# Designing a minibinder against a DinB family protein

The target is a DinB family protein from Calditrichota bacterium.

Target sequence: MNVLIEQAQHVFSDFENISKRLPDAISQLNKGDRFRQVHDILTVLVIVQEEVVELRLNKILRAEHPYLPPIDINSLIEIRRTKNASIQELTDEFLNQRKSFLKLLGNLSPETWERTGFHEVEGHLTFRELVRRMNEKDGALVRKLDDLISQSAAT

Starting binder: MIEEILGRLERWSREKVEEFVREFGSVEALADAMVDALEDRGFPPEDRERYARAIARRLRERLR

Backbone model:
Amino acid sequence: MNVLIEQAQHVFSDFENISKRLPDAISQLNKGDRFRQVHDILTVLVIVQEEVVELRLNKILRAEHPYLPPIDINSLIEIRRTKNASIQELTDEFLNQRKSFLKLLGNLSPETWERTGFHEVEGHLTFRELVRRMNEKDGALVRKLDDLISQSAAT
Amino acid sequence: MIEEILGRLERWSREKVEEFVREFGSVEALADAMVDALEDRGFPPEDRERYARAIARRLRERLR
């Protein structure tokens, strides 16, 4: 249990450090493709926080054995693009939501971490496994974000 | 939203439908659980019963 919270906190700290560099990087990214990729990664982080973490995990907290539908990330990205949120808006949204989620994790009982939902493809999934997968996905996205911001130094 | 769930039901085998009904206890309980999964996305509360009936109808058709 504590290892997964520590991992989530580590990813969040990495993202916080990256977010401090985004204002300067944005001025260089206004030239197209890297700006779009950064925007897409931030959009995915917000979508995962809202649709997977908040909704799926909250379902497991509220119901004994909820149904967990598959999530079509690509469709959700398209919907979020119509809002035209800025990089700063997406960054602030993720920071605020994830900070609240980490506080929630710290207050959960050990029994809660073993509660399950029933997934169409994978069968039984525990709260613990969903958080583990979240950490893995978020970590990969944050590393990609860091790489994109650092690319100008690597050419 | 509900069209996505109904579409996924069409791809389930009969055996998978039977398994899910067993896990939730009844066709109605499964349908309610599936509607609960949609509710947090803010659909109108008055549509809940209609959605649950549509899902339950499709599930019963699959079990024949």

Every structure and outcome here is a model's prediction, and none comes from an experiment.

## The binder's three helices

We begin with F20V, in the binder's second helix, and binding probably stays about the same. Valine is much smaller than phenylalanine, but neither version settles into a reliable position on the target, so we have no contacts to compare. The starting design remains our incumbent, the best so far.

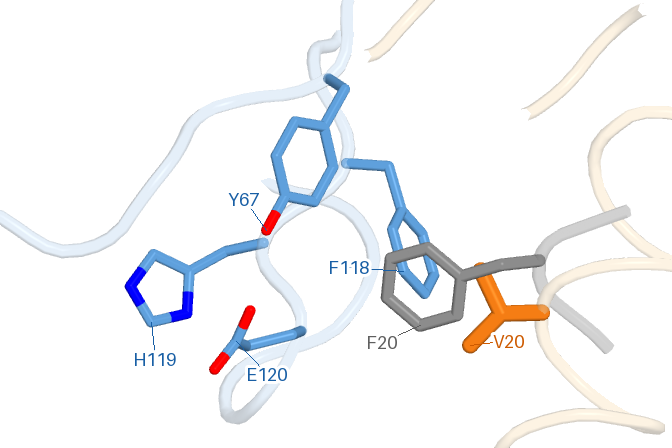
F20V near target Tyr67, Phe118 and Glu120, with the old side chain gray, the new one orange and target residues blue. Only one of the repeated predictions is pictured each time, with dashes for its possible hydrogen bonds; the text counts only contacts that most of the models share.

At the same position, F20Y brings a predicted decline from the incumbent. The ring gains a hydroxyl, but the binder's placement is still uncertain, and contacts cannot explain the loss.

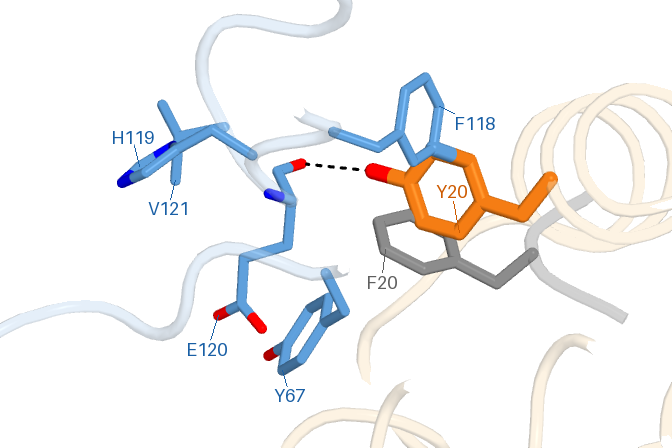
F20Y with target Tyr67, Phe118, His119, Glu120 and Val121.

R41I, in the third helix, is expected to weaken binding. A long, positively charged side chain becomes a branched hydrocarbon. Again there is no dependable complex to tell us why that matters.

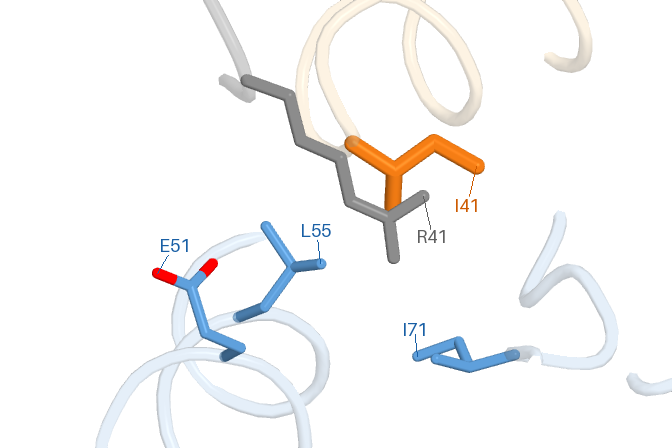
R41I beside target Glu51, Leu55 and Ile71.

Introducing I5L into the first helix raises predicted affinity greatly. The binder now takes up a well-defined position, with Leu5 against the target's Tyr67. Leucine and isoleucine differ only in where they branch, so the gain may come from a better fit or from leucine's greater comfort in a helix. We carry I5L forward.

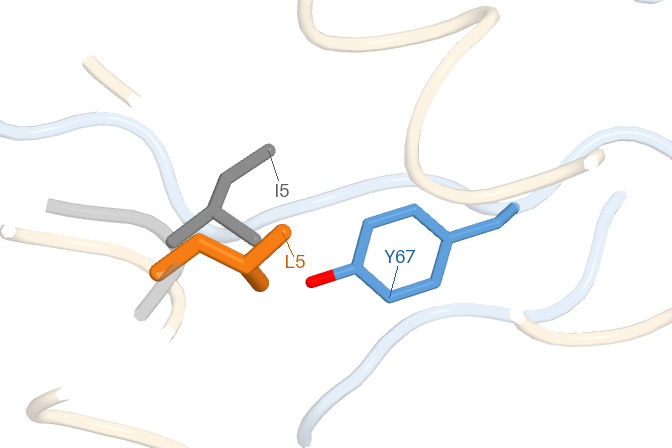
I5L next to target Tyr67.

For the D36I variant, binding probably deteriorates sharply. Asp36, in the binder's third helix, only grazes the target's Lys59, yet with isoleucine there the complex becomes uncertain again. A negative charge near that lysine may help, though so light a contact hardly explains so large a loss.

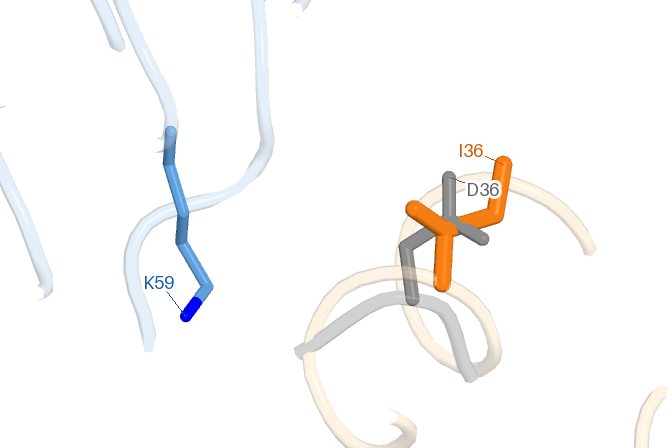
D36I and target Lys59.

## Helix 2 and the target's histidines

With E23D, the prediction falls far below the incumbent. The binder's Glu23 hydrogen-bonds to target His65 and His124 and rests against Phe118. Aspartate keeps the charge but is one carbon shorter, and the model can no longer place the binder reliably. Reach seems to matter here.

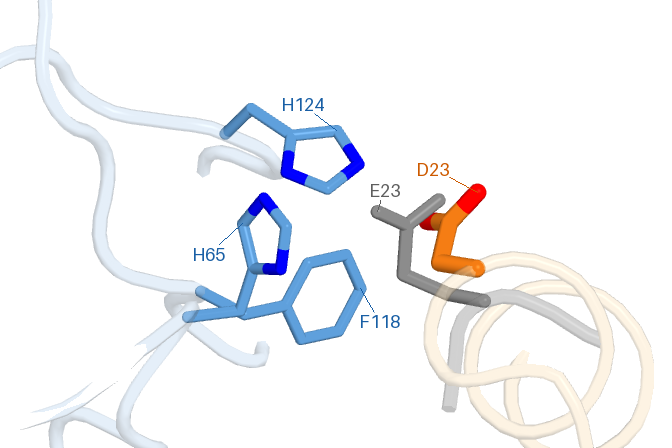
E23D among target His65, Phe118 and His124.

E23S is expected to weaken binding severely. Serine still touches Phe118 but bonds to neither histidine, presumably because it is too short. Farther off, the binder's Trp12 loses its hydrogen bond to target Glu120, and Lys16 stops packing against that residue.

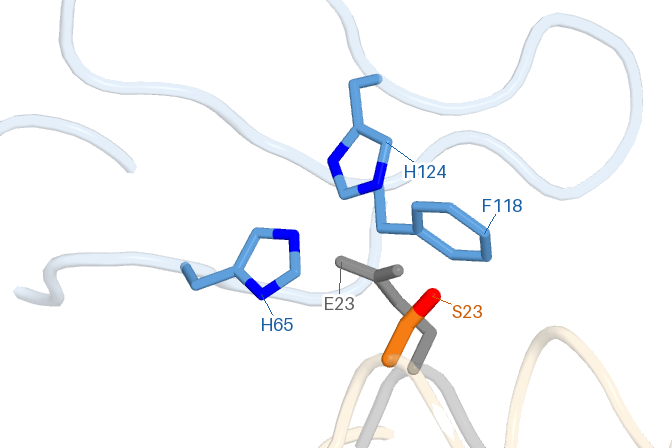
E23S with target His65, Phe118 and His124.

One residue along, introducing F24R lowers predicted affinity by a wide margin. The binder's Phe24 lies against target His65, Pro66, Tyr67 and Phe118, a patch made of rings. Flexible, charged arginine is probably a poor substitute for an aromatic face, and no clear binding arrangement survives.

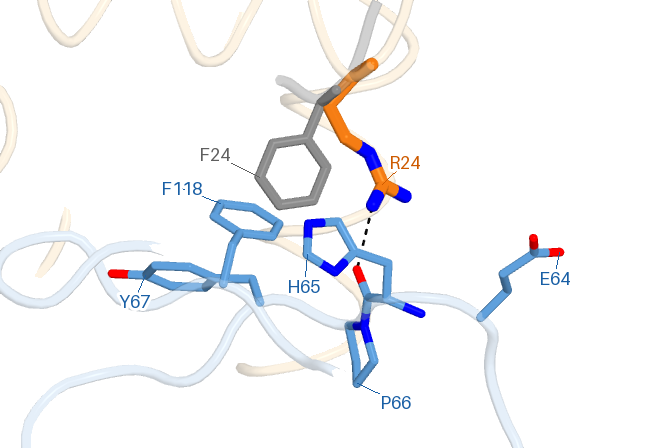
F24R near target His65, Pro66, Tyr67 and Phe118.

For the F24Y variant, binding probably improves. Tyrosine keeps the packing against His65, Tyr67 and Phe118, and adds hydrogen bonds to the target backbone at His65, Pro66 and Tyr67. The likely lesson is that a ring with a polar tip can use both the side chains and the backbone of this loop. F24Y joins I5L in the incumbent.

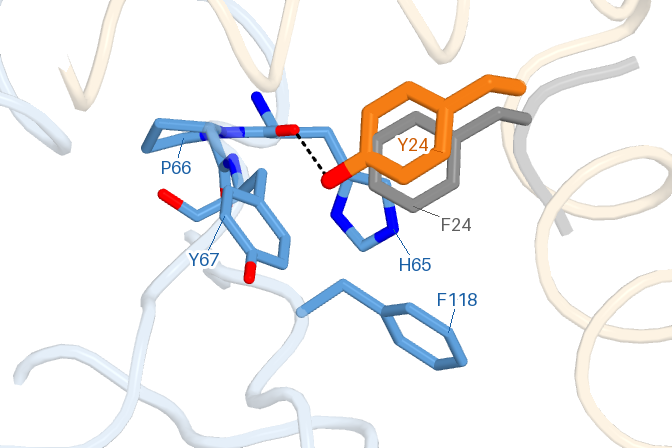
F24Y beside target His65, Pro66, Tyr67 and Phe118.

K16N gives a predicted drop from that new incumbent. The binder's Lys16 lies along target Glu120 and hydrogen-bonds to its backbone, while the shorter asparagine holds no lasting contact. The effect also spreads: binder Arg8 stops packing against Glu120, Phe20 leaves Tyr67, and Tyr24 loses its bond to Pro66. Lysine's length may help steady this whole face.

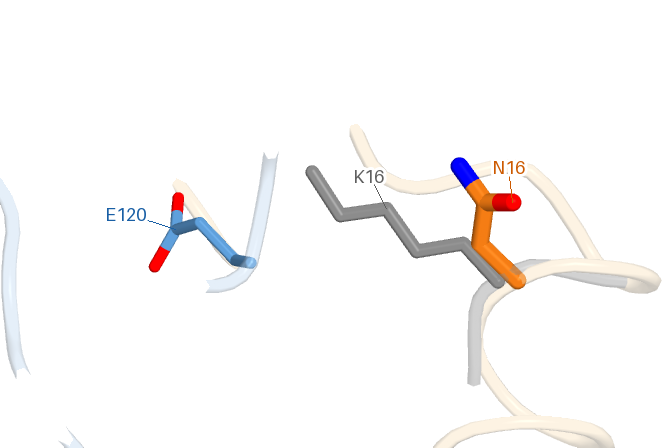
K16N and target Glu120.

Back at position 23, E23I is expected to weaken binding greatly. Isoleucine keeps the contact with target Phe118, but its side chain cannot hydrogen-bond to either histidine. The binder's Tyr24 also loses its bond to Pro66. Hydrophobic contact alone does not appear to be enough.

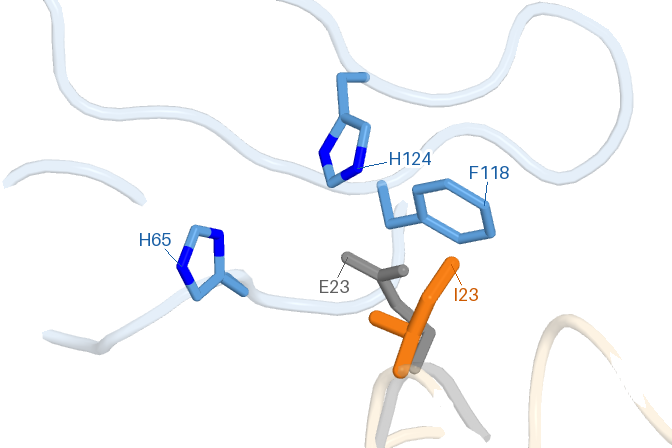
E23I among target His65, Phe118 and His124.

Introducing Y24Q cuts predicted affinity sharply. Glutamine keeps a hydrogen bond to the backbone of target His65, but gives up tyrosine's other backbone bonds and its packing. The binder's Leu30 now meets Phe118, while Phe20 loses Tyr67, Glu23 loses Phe118 and Arg41 loses its packing against Leu55. Together with the arginine trial, this suggests that the ring is the foundation at position 24.

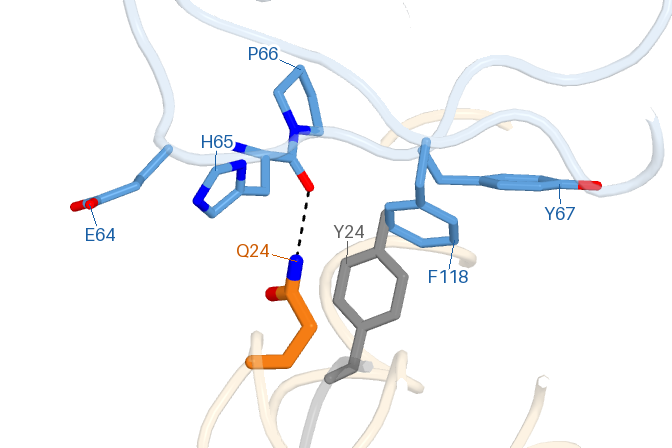
Y24Q with target His65, Pro66, Tyr67 and Phe118.

For the E23Q variant, binding probably deteriorates. Glutamine has glutamate's length without its charge. It keeps the target's Phe118 contact and His124 hydrogen bond but loses His65, and the bond from binder Tyr24 to Pro66 goes too. The loss is milder than with aspartate, serine or isoleucine, which fits a site that favors a long polar side chain, ideally a carboxylate.

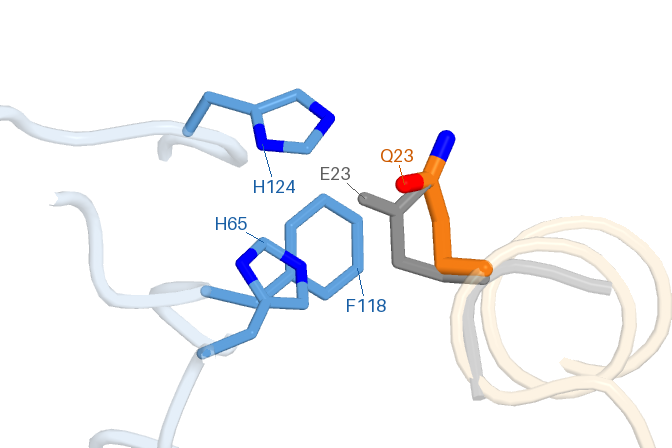
E23Q beside target His65, Phe118 and His124.

## Helix 3 and the loop beyond it

With F43A, the prediction improves on the incumbent. This position lies in a binder loop, and neither phenylalanine nor alanine makes steady contact with the target. Removing the bulky ring might help the binder's own fold, but the contacts offer no explanation. We keep F43A alongside I5L and F24Y.

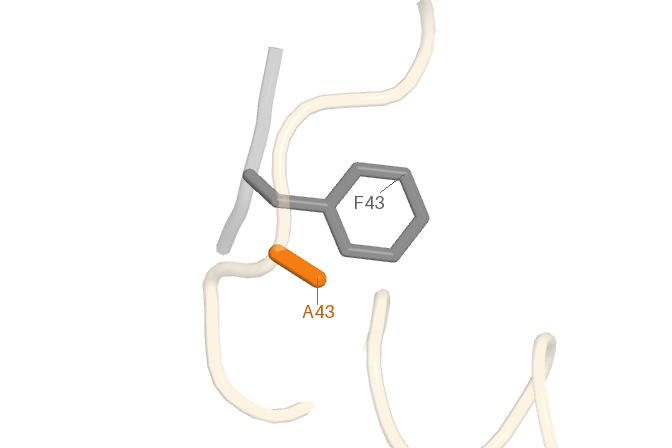
F43A, with no target residue close enough to be drawn.

R41K is expected to leave binding about as it is. Like arginine, lysine forms a salt bridge with target Glu51 and lies against Leu55, so either long, positive side chain seems to serve. The binder's Trp12 gains a hydrogen bond to Glu120 without a clear benefit, and the incumbent keeps Arg41.

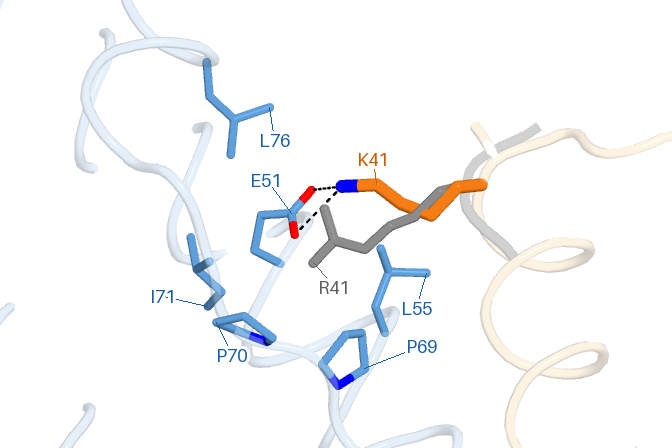
R41K near target Glu51, Leu55, Pro69 and Pro70.

## Between the target's Tyr67 and Glu120

Introducing F20H lowers predicted affinity markedly. In the incumbent, Phe20 packs against target Tyr67, Phe118 and Glu120. Histidine retains the Phe118 packing and hydrogen-bonds to the backbone of Glu120, but loses Tyr67.

The neighbors rearrange as well. Binder Glu23 gains packing with His124 and Leu30 with Tyr67, but Arg8 loses its bond to Tyr67, Glu19 leaves Phe118, and Tyr24 loses its bond to Pro66. Since tyrosine also fared poorly here and valine was neutral, added polarity may be the problem, although those two trials lacked a reliable complex.

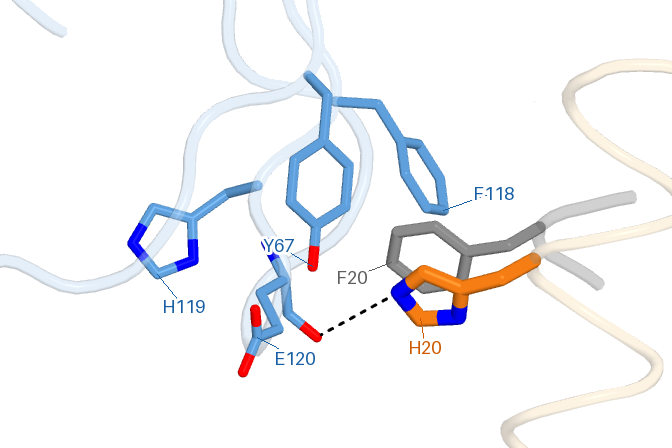
F20H among target Tyr67, Phe118, His119 and Glu120.

For the R8N variant, binding probably deteriorates steeply. From the first helix, Arg8 hydrogen-bonds to target Tyr67, packs against Pro70 and Glu120, and forms a salt bridge with Glu120. Asparagine only brushes Pro70 and Glu120. Binder Trp12 picks up contacts with Tyr67 and Glu120, but Tyr24 and Ala37 lose their packing with Tyr67, and Glu19 with Phe118. Arginine's reach and charge apparently tie two target loops together.

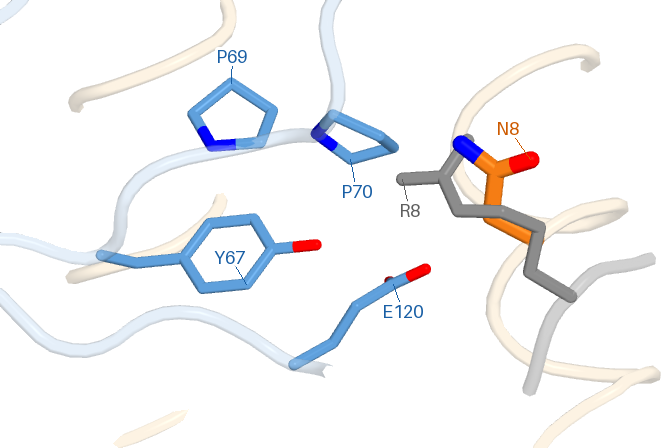
R8N with target Tyr67, Pro69, Pro70 and Glu120.

## What this target wants

The best design is I5L+F24Y+F43A. It is predicted to bind far better than the start, with a confidently modelled interface.

Final binder: MIEELLGRLERWSREKVEEFVREYGSVEALADAMVDALEDRGAPPEDRERYARAIARRLRERLR

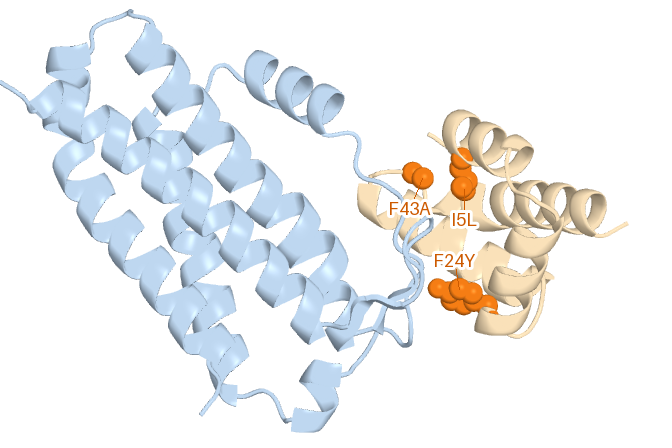
The final complex, with the target pale blue, the binder pale orange and the side chains that differ from the start as orange spheres.

The predictions favor a binder that engages two stretches of the target together, His65 to Pro70 and Phe118 to His124. At the center, they favor a nonpolar side chain at binder position 20, here phenylalanine, and tyrosine at 24, combining ring packing with backbone hydrogen bonds. Glutamate is preferred at 23, where it reaches both histidines. Around target Glu120, the preference is for long, positive side chains, the binder's Arg8 and Lys16.

On the third helix, arginine or lysine at 41 pairs with target Glu51. Binder Asp40 pairs with Lys59, and Met34 and Ala37 lie against Tyr67, though those three positions were never varied. The predictions also favor leucine at 5 and alanine at 43, even though neither is among the final design's main contacts.

They count against shortening the side chains at 8, 16 and 23, removing the charge at 23 or the ring at 24, adding polarity at 20, and putting isoleucine in place of the charged residues at 36 and 41.